A nanobody against the pseudouridine synthase TruC

The starting design is a 112-residue nanobody that lies across several strands and adjoining loops of its target, tRNA pseudouridine(65) synthase TruC from Bdellovibrionota. All structures and binding changes described here are computed predictions, not measurements.

Target sequence: MLFRILHQSAEFVAVDKPYGVHVHPPEDVRFRISKNENGLAILRDQMGQYVYPVHRLDRSTSGVLLYALSSEAASKLAPLFSERTLEKTYYAIVRGDSKDSGRIDSPLGEEGKTAVGAVTSFEKVSSVELAWPNERFPTSRYSLLRINPETGRYHQIRRHLRRENHPIIGDTQHGDGLHNRLWRAEIGRPYLFLKCYSMGFTNPFDGKPLVIRSSWNSEWMRAFDRFGVCPRNGHRPFAR

Starting nanobody: EVQLVESGGGLVQAGGSLRLSCVASGITFFSRQRAWYRQPPGNERDWVATILYEYTYYADSVKGRFTVSRDNAKNTLYLQMNSLEPEDTATYYCWDFRNEIWGQGTLVTVSS

Modelled complex:
């Protein structure tokens, strides 16, 4: 497979990561993944050179992913993520009719570890009520959210939205199995409906502003049809 | 359409202060990241300062002298410039990352 290249310079490349591709192979060799699931291997072959990861997306999360083209470039890019000097904008489809906006300031941790601060903000782009019966109601409600995480903890958006009773559609770990099955029946096998749609930052190599954007696949497009929205390139990504 | 309009530029003596404003107008989705850039005469546009959520970031040349802030209720971005030097002479522009638009610019001239 080949990555779609969203941006390329002498110092780094941004790719449009599909679902199911790891940024890194697992360290434990008992959990080896195929080459088609290994983002480093794919991009190194595609570019004919070593590339250096500078941040991560979950295997199931799609969207903008940056790789540096040298170790020197990596050292200048990594602080964008560790020091939070760039803004990432995600979109997700969630169960339920959310409030118009919110800021989720709730620590996250792993078993046996101290929770660390985590902050996720969201805005509702659109909501729908579909004639899809569920165990409680004759219809099901969903929201399309624009999401800006201020921090980058493990599964942060997925966990925060679950805690707000708005699990993301297609999430097999933090989601709602019934609603995942409803969506599978209507639009085919759903991937996690969470996409890192854009990144905005001042490029550390030339001092200029840069905004890098992902694209939408057919499953996202079918979902947008259900919400009555039409994605656009550029400044206004959705029309009413 | 979203528009950005800078104001507050002018002529000032070295060591002086100016406060620039950038008012955003138009219906838009919320943007949490905005920045100031400047273009000295005969040179390329360079980064000055960024505000993202509650965090501010500065180019080394302006740290300690410039402060970026915002008033969300007025949809306005500010740049407080203190201890101005002749090298700060430039046209100052605000930039909105979500809408990818520049303002018209406001000229700052620092005389020695």
């Amino acid at each position: 497979m080949l990555f779609r290249i969203l941006h390329q310079s002498a110092e780094f490349v941004a790719v449009d990561k599909p679902y199911g591709v790891h940024v890194h192979p697992p360290e434990d060799v008992r959990f080896r993944i195929s080459k088609n699931e290994n983002g480093l291997a794919i991009l190194r072959d595609q570019m004919g050179q070593y590339v250096y990861p500078v941040h991560r997306l979950d295997r199931s999360t799609s969207g903008v992913l940056l790789y540096a083209l040298s170790s020197e470039a990596a050292s200048k890019l990594a602080p964008l993520f560790s020091e939070r000097t760039l803004e990432k904008t995600y979109y997700a489809i969630v169960r339920g009719d959310s409030k118009d906006s919110g800021r989720i300031d709730s620590p996250l941790g792993e078993e046996g570890k101290t929770a660390v601060g985590a902050v996720t903000s969201f805005e509702k782009v659109s909501s729908v009520e579909l004639a899809w019966p569920n165990e409680r109601f004759p219809t099901s409600r969903y929201s399309l959210l624009r999401i800006n995480p201020e921090t980058g903890r493990y599964h942060q958006i997925r966990r925060h939205l679950r805690r707000e009773n708005h699990p993301i559609i297609g999430d097999t770990q933090h989601g709602d199995g019934l609603h995942n099955r409803l969506w599978r029946a209507e639009i085919g096998r759903p991937y996690l409906f969470l996409k890192c749609y854009s990144m905005g930052f001042t490029n550390p190599f030339d001092g200029k502003p840069l905004v890098i954007r992902s694209s939408w696949n057919s499953e996202w497009m079918r979902a947008f049809d259900r919400f009555g929205v039409c994605p656009r390139n550029g400044h206004r990504p959705f029309a009413r | 359409e979203v528009q950005l309009v800078e104001s507050g530029g002018g002529l000032v003596q070295a060591g002086g202060s100016l406060r620039l404003s950038c008012v955003a107008s138009g219906i838009t989705f919320f943007s949490r990241q905005r920045a100031w850039y400047r273009q000295p005469p005969g040179n390329e546009r360079d980064w000055v300062a960024t505000i993202l959520y509650e965090y501010t970031y500065y180019a080394d040349s302006v740290k300690g002298r410039f402060t970026v802030s915002r008033d969300n209720a007025k949809n306005t971005l500010y740049l407080q410039m203190n201890s101005l030097e002749p090298e700060d002479t430039a046209t100052y522009y605000c930039w909105d990352f979500r809408n990818e638009i520049w303002g018209q610019g406001t000229l700052v001239t620092v005389s020695s």

Numbering runs sequentially along each chain and follows no antibody scheme. The binder's Tyr37, Trp95, Phe97 and Trp102 gather around target Pro209, while its framework residue Glu44 pairs with target Lys208. In CDR3, Arg98 and Glu100 form salt bridges to the target's Glu123 and Arg213, respectively. CDR2 covers the target segment from Glu83 to Glu87, and in CDR1, Phe29 rests on target Arg146.

The p.Tyr57Ser variant is predicted to bind more strongly than the starting design. In CDR2, Tyr57 hydrogen-bonds to the backbone of target Glu83 and Arg84 and leans on Thr85. Serine gives up those bonds and only grazes Thr85, which the binder's Leu52 now also contacts. A smaller side chain may let CDR2 settle more comfortably against this loop. The variant becomes the baseline, the design on which further mutations are made and judged.

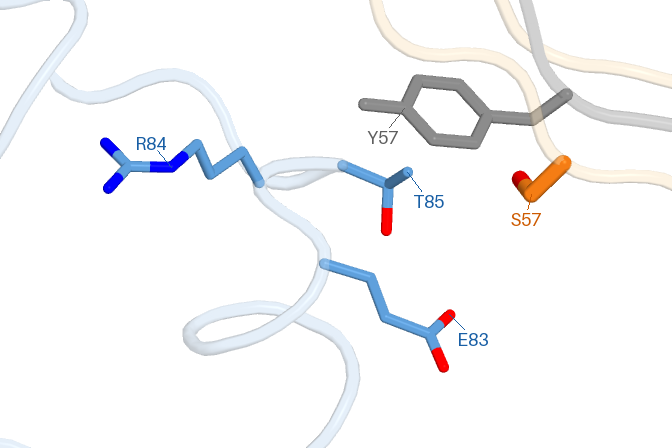
The p.Tyr57Ser site, with the old side chain in gray, the new one in orange, and target Glu83, Arg84 and Thr85 in blue. Dashes in these pictures mark polar contacts in a single prediction; some don't hold up in repeat predictions, and the text doesn't count them.

Variant p.Tyr53Phe/p.Glu100Asp brings a large loss of predicted affinity. In the baseline, CDR2 Tyr53 hydrogen-bonds to target Glu87 and lies against Glu150, while CDR3 Glu100 touches target Val211 and pairs with Arg213. The mutations remove a hydroxyl and shorten an acid. No reliable bound arrangement emerges, and this pair alone cannot show which change is responsible. The baseline stands.

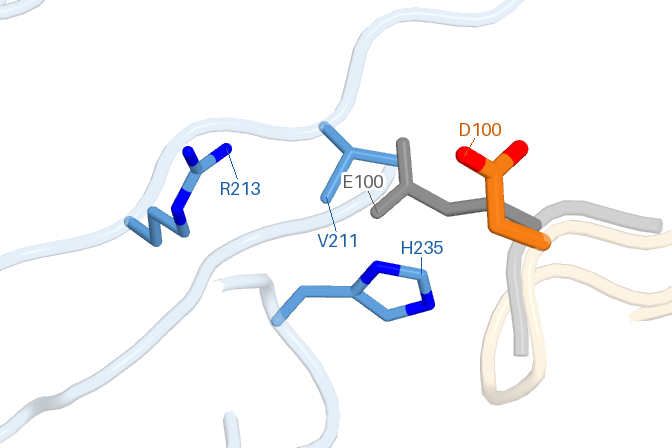
The p.Glu100Asp mutation beside target Val211, Arg213 and His235.

The mutation p.Glu100Ile is predicted to make the nanobody bind far worse. Isoleucine preserves the contact with target Val211 but has no charge to offer Arg213. Nonpolar packing apparently cannot replace the salt bridge at this CDR3 position, and glutamate stays.

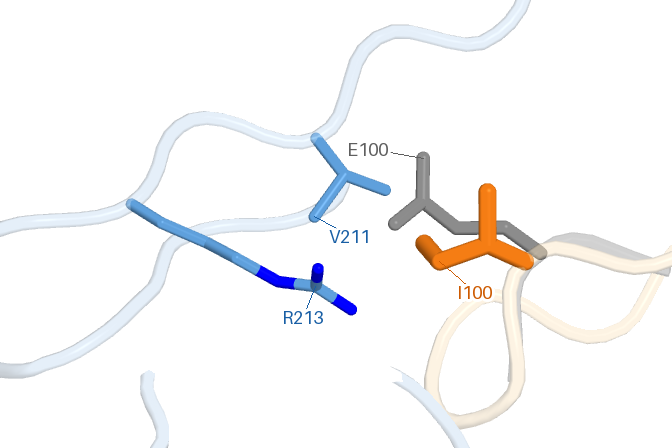
The p.Glu100Ile mutation with target Val211 and Arg213.

Following p.Thr56Asn, the binder is expected to hold the target about as tightly as the baseline does. Thr56 in CDR2 only brushes target Thr85, and asparagine finds no lasting partner. Exchanging small polar residues at the rim seems to matter little, and the mutation is not kept.

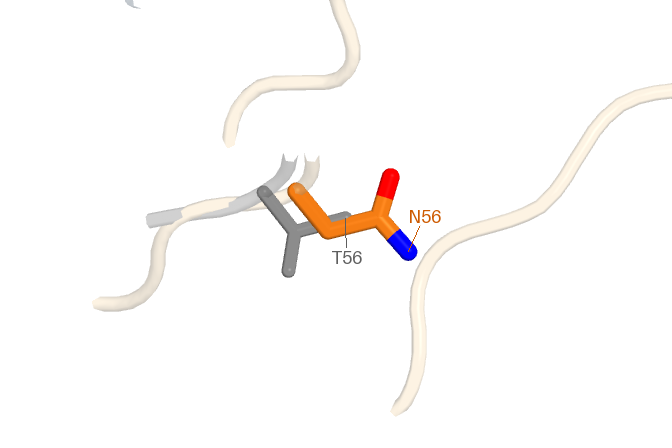
The p.Thr56Asn site, with no target residue near enough to draw.

In predicted binding, the p.Phe97Tyr variant is impaired. Either ring at this CDR3 position rests on target Gly200, Phe201 and Pro209, and tyrosine adds hydrogen bonds to the backbone and side chain of Thr202. However, the binder's Trp47 loses both its packing and its backbone hydrogen bond with target Gly207. Accommodating the hydroxyl may shift the framework, so that the new bonds cost more than they return. Phenylalanine is retained.

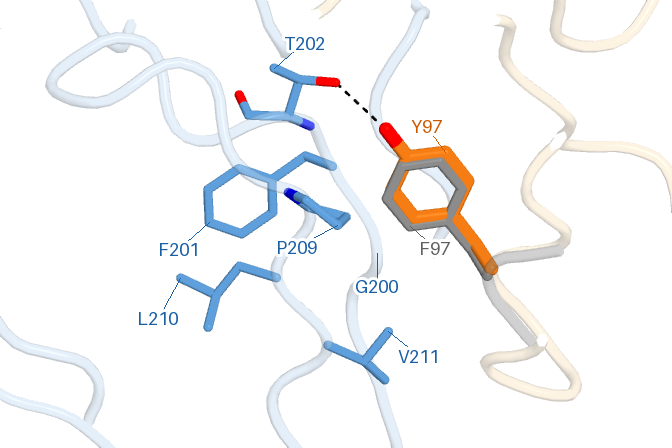
The p.Phe97Tyr mutation among target Gly200, Phe201, Thr202, Pro209, Leu210 and Val211.

Variant p.Arg98Thr leaves predicted affinity about level. In CDR3, Arg98 pairs with target Glu123 and hydrogen-bonds to Asn148, but also sits near the like charge of Arg146. Threonine instead lies against target Arg236 and bonds through its backbone to His235. These contacts, with relief from repulsion, plausibly offset the lost attraction. The baseline keeps arginine.

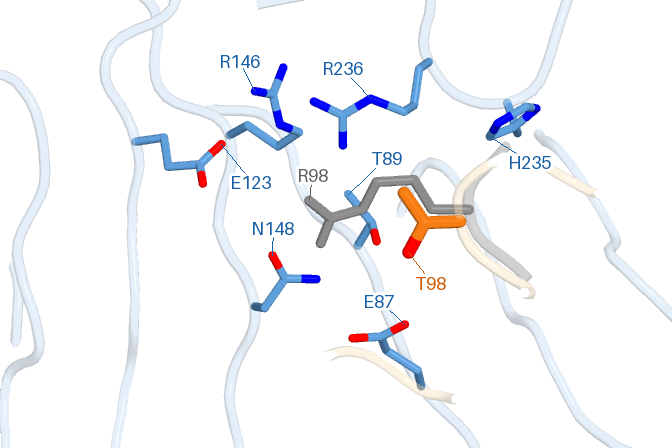
The p.Arg98Thr mutation with nearby target residues, including Glu123, Arg146, Asn148, His235 and Arg236.

The mutation p.Trp95Glu makes the nanobody a much poorer binder in the prediction. Trp95 in CDR3 lies against target Pro209, a favorable pairing of an aromatic surface with a proline ring. The glutamate variant cannot be placed on the target with confidence, probably because it puts a charge into a largely nonpolar cluster. It is set aside.

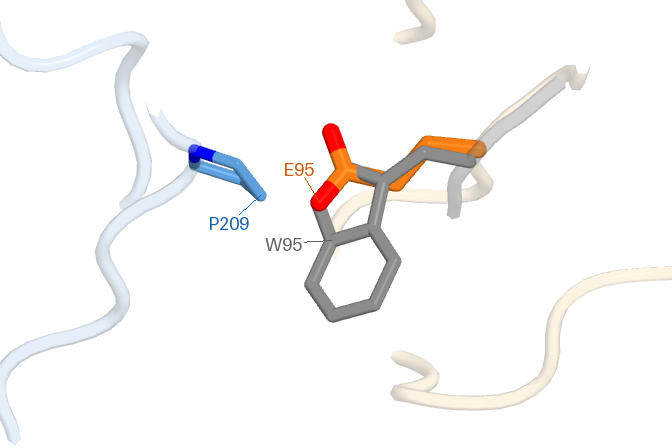
The p.Trp95Glu variant laid onto the earlier design's pose, beside target Pro209.

Following p.Thr56Ser/p.Trp95Leu, the binder is expected to attach less tightly. Leucine still meets target Pro209, while serine loses the faint touch on target Thr85. The binder's Tyr37 and Thr50 gain hydrogen bonds to target Gly207 and Thr202, respectively, but its Glu44 and Arg45 release target Lys208, and its Trp47 loses the backbone bond to Gly207. The smaller leucine may reseat the framework, although the two mutations are not separated here. Neither is kept.

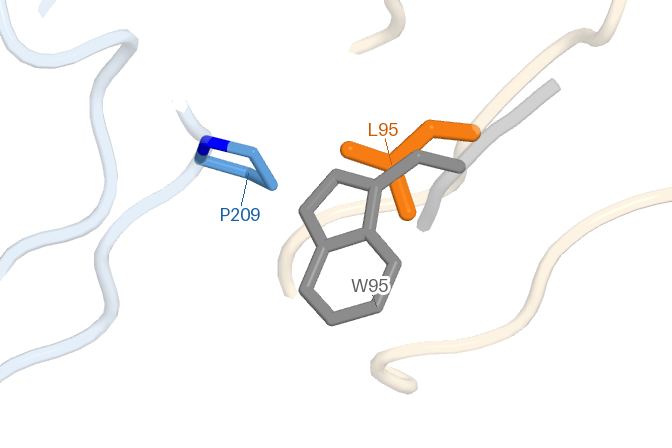
The p.Trp95Leu mutation next to target Pro209.

Modelled binding of the p.Glu100Asp variant is severely impaired. Glutamate spans target Val211 to reach Arg213, whereas with aspartate no dependable pose is found. The charge is the same but the chain is one methylene shorter, which suggests that reach matters as well as charge. This mutation alone could account for the earlier loss alongside p.Tyr53Phe, and it is discarded.

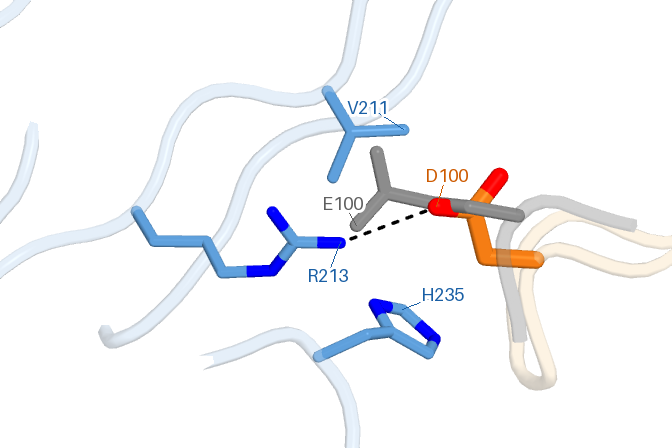
The single mutation p.Glu100Asp with target Val211, Arg213 and His235.

The p.Glu54Gly variant is predicted to bind more strongly. Neither residue at this CDR2 position makes a persistent contact with the target, so contacts do not explain the gain. Glycine might ease a turn in the loop, or removing an acid might help CDR2 approach a glutamate-rich surface. The mutation joins p.Tyr57Ser in the baseline.

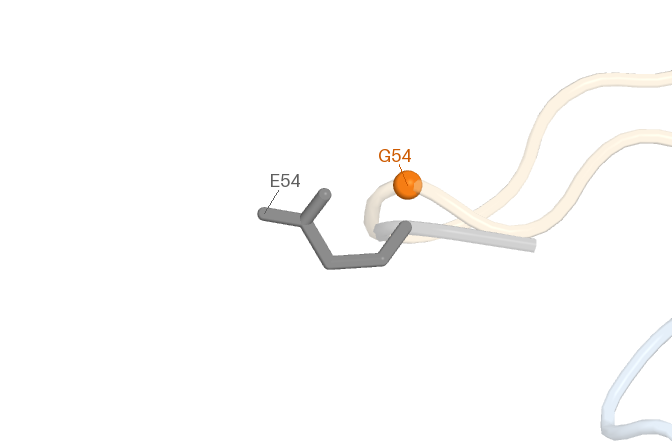
The p.Glu54Gly site, where no target residue lies close enough to be shown.

Variant p.Thr50Trp/p.Leu52Asp shows a steep fall in predicted affinity. In the baseline's CDR2, Thr50 skims target Thr202 and Leu52 lies along target Thr85, Leu86 and Glu87. The variant yields no trustworthy complex. Tryptophan may crowd the interface, and aspartate would trade nonpolar packing for a negative charge beside Glu87. Either could be responsible, and both are dropped.

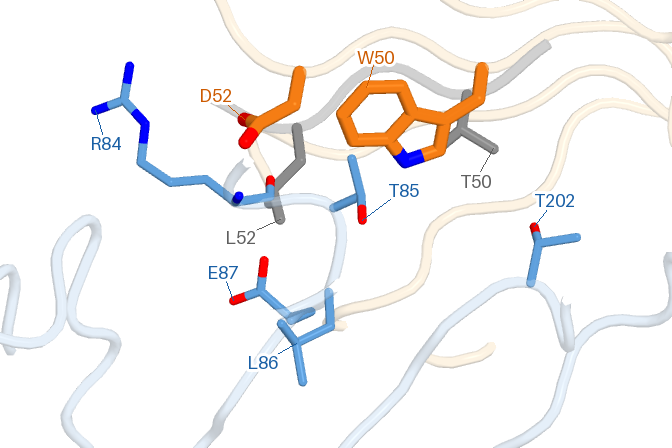
The p.Thr50Trp/p.Leu52Asp mutations with target Arg84, Thr85, Leu86, Glu87 and Thr202.

The mutation p.Tyr53Trp makes little difference to predicted binding. Tryptophan loses the tyrosine's hydrogen bond to target Glu87, but stays against Glu150 and extends onto Asn148, while the binder's Ser57 settles onto target Thr85. Broader packing seems to compensate for the missing bond. Tyrosine remains in the baseline.

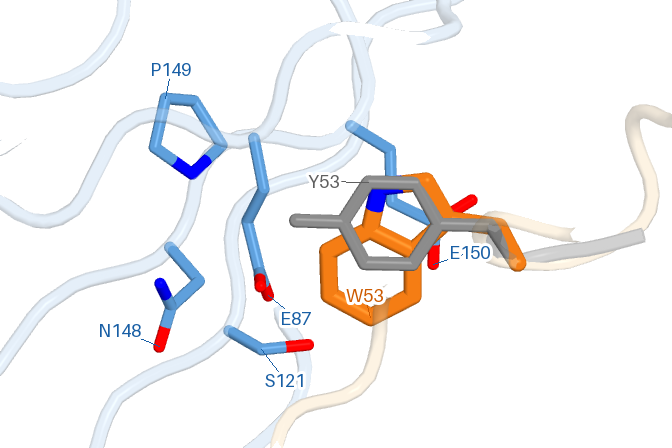
The p.Tyr53Trp mutation with target Glu87, Ser121, Asn148, Pro149 and Glu150.

Following p.Arg32Tyr/p.Ser57His, the binder is expected to grip the target more tightly. In CDR1, the hydrogen bond from Arg32 to target Asn148 gives way to a light touch of tyrosine on Glu87. In CDR2, histidine rests on target Thr85 and hydrogen-bonds to the Glu83 backbone, while the binder's Tyr53 loses its bond to target Glu87. Histidine may recover loop contacts with less bulk than the original tyrosine, and removing arginine may lessen repulsion from target Arg146. The gain cannot be assigned to either mutation alone, and both enter the baseline.

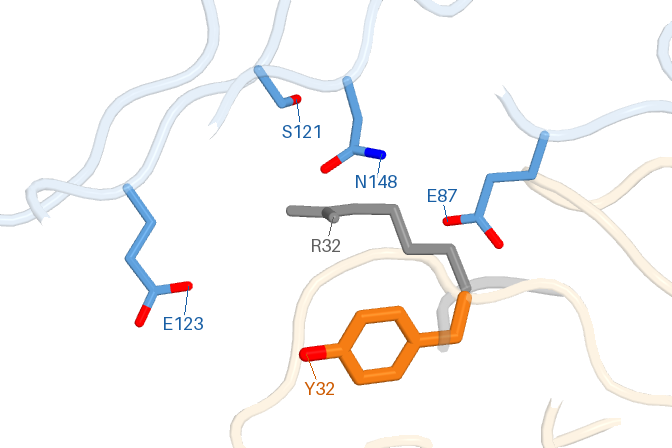
The p.Arg32Tyr mutation with target Glu87, Ser121, Glu123 and Asn148.

In computed binding, the p.Ser31Lys/p.Tyr53Pro variant is greatly weakened. Local contacts change little: CDR1 residue 31 still grazes target Glu87, and residue 53 still meets target Glu150. Elsewhere, the binder's Trp47 and His57 lose their bonds to the target backbone, and its Arg98 approaches the like charge of target Arg236, although its Tyr32 gains a bond to target Glu123. Proline may distort CDR2, but the lysine could also contribute. The baseline is unchanged.

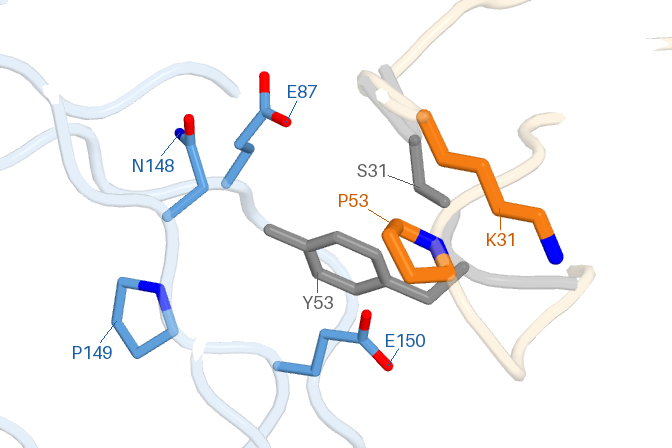
The p.Ser31Lys/p.Tyr53Pro mutations with target Glu87, Asn148, Pro149 and Glu150.

The p.Trp95Pro/p.Glu100Asp variant is expected to bind far less strongly. Proline abandons the contact with target Pro209, and aspartate keeps target His235 but loses Val211 and the Arg213 salt bridge. A new hydrogen bond from the binder's Asn99 to target Arg236 appears to be little compensation. The result agrees with earlier losses at both CDR3 positions, and the pair is rejected.

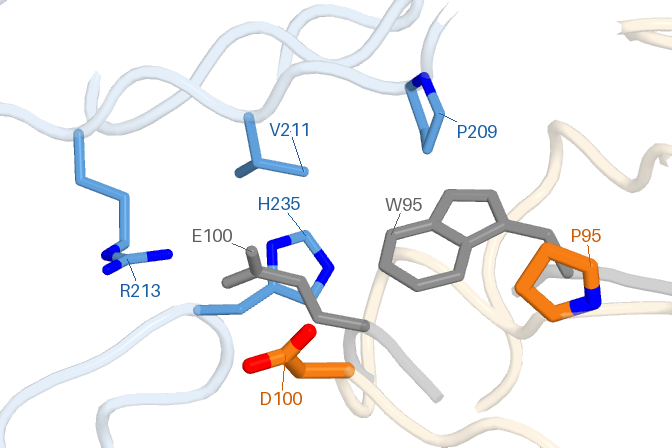
The p.Trp95Pro/p.Glu100Asp mutations with target Pro209, Val211, Arg213 and His235.

Variant p.Phe29Arg gives a gain in predicted affinity. In the current baseline, CDR1 Phe29 no longer holds its initial contact with target Arg146. Arginine just reaches target Glu123, and the binder's Gln33 gains a hydrogen bond to target Glu87. That bond and a loose attraction to Glu123 may explain the gain, though no salt bridge appears. The mutation is carried forward.

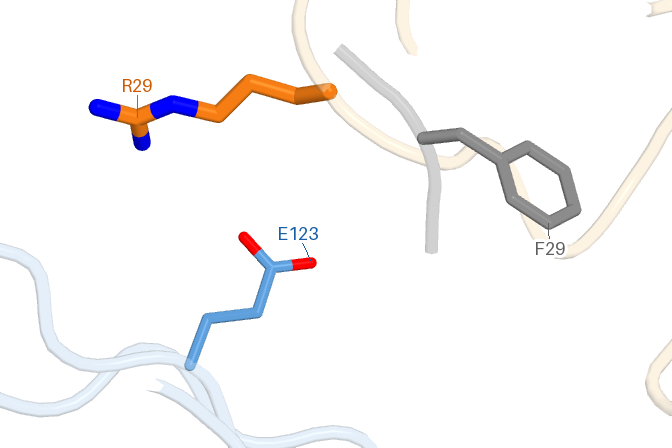
The p.Phe29Arg mutation near target Glu123, with the old binder laid onto the new pose.

The best design overall is p.Phe29Arg/p.Arg32Tyr/p.Glu54Gly/p.Tyr57His, which has a confidently modelled interface and is predicted to bind far better than the start. In this complex, its Tyr32 lies against target Asn148, and its His57 bonds to the backbone of target Arg84.

Final nanobody: EVQLVESGGGLVQAGGSLRLSCVASGITRFSYQRAWYRQPPGNERDWVATILYGYTHYADSVKGRFTVSRDNAKNTLYLQMNSLEPEDTATYYCWDFRNEIWGQGTLVTVSS

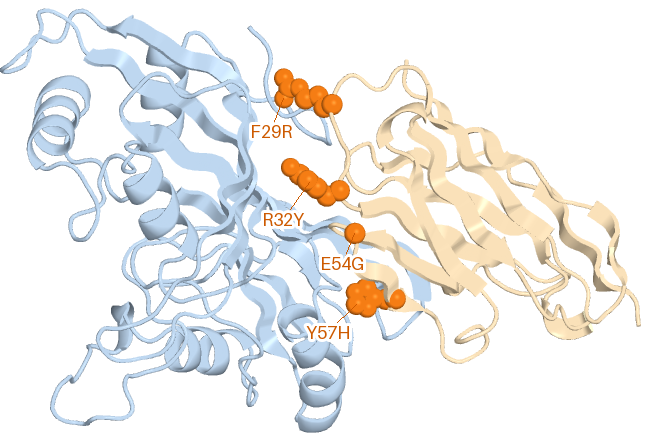
The whole final complex, with the target in pale blue, the binder in pale orange and the side chains that differ from the start as orange spheres.

For this target, the predictions favor an aromatic cluster around Pro209, with tryptophan at binder position 95 and phenylalanine at 97, flanked by Tyr37 and Trp102. They also favor glutamate at binder position 100, which has both the charge and the length to meet target Arg213. Shortening or neutralizing that acid, replacing Trp95 and adding a hydroxyl to Phe97 are best avoided. Framework contacts with target Gly207 and Lys208 appear worth protecting, since the bond from binder Trp47 to Gly207 disappears in several variants with weaker predicted binding.

The predicted gains lie in CDR1 and CDR2: arginine at 29, glycine at 54, and at 57 either serine or, better still, histidine together with tyrosine at 32. Binder position 53 accepts tyrosine or tryptophan, 56 tolerates asparagine, and 98 tolerates threonine. Bulk at 50 combined with an acid at 52 is disfavored, as is lysine at 31 combined with proline at 53. The favored binder keeps its aromatic core and its salt bridge to target Arg213, and is refined at the edges of the interface.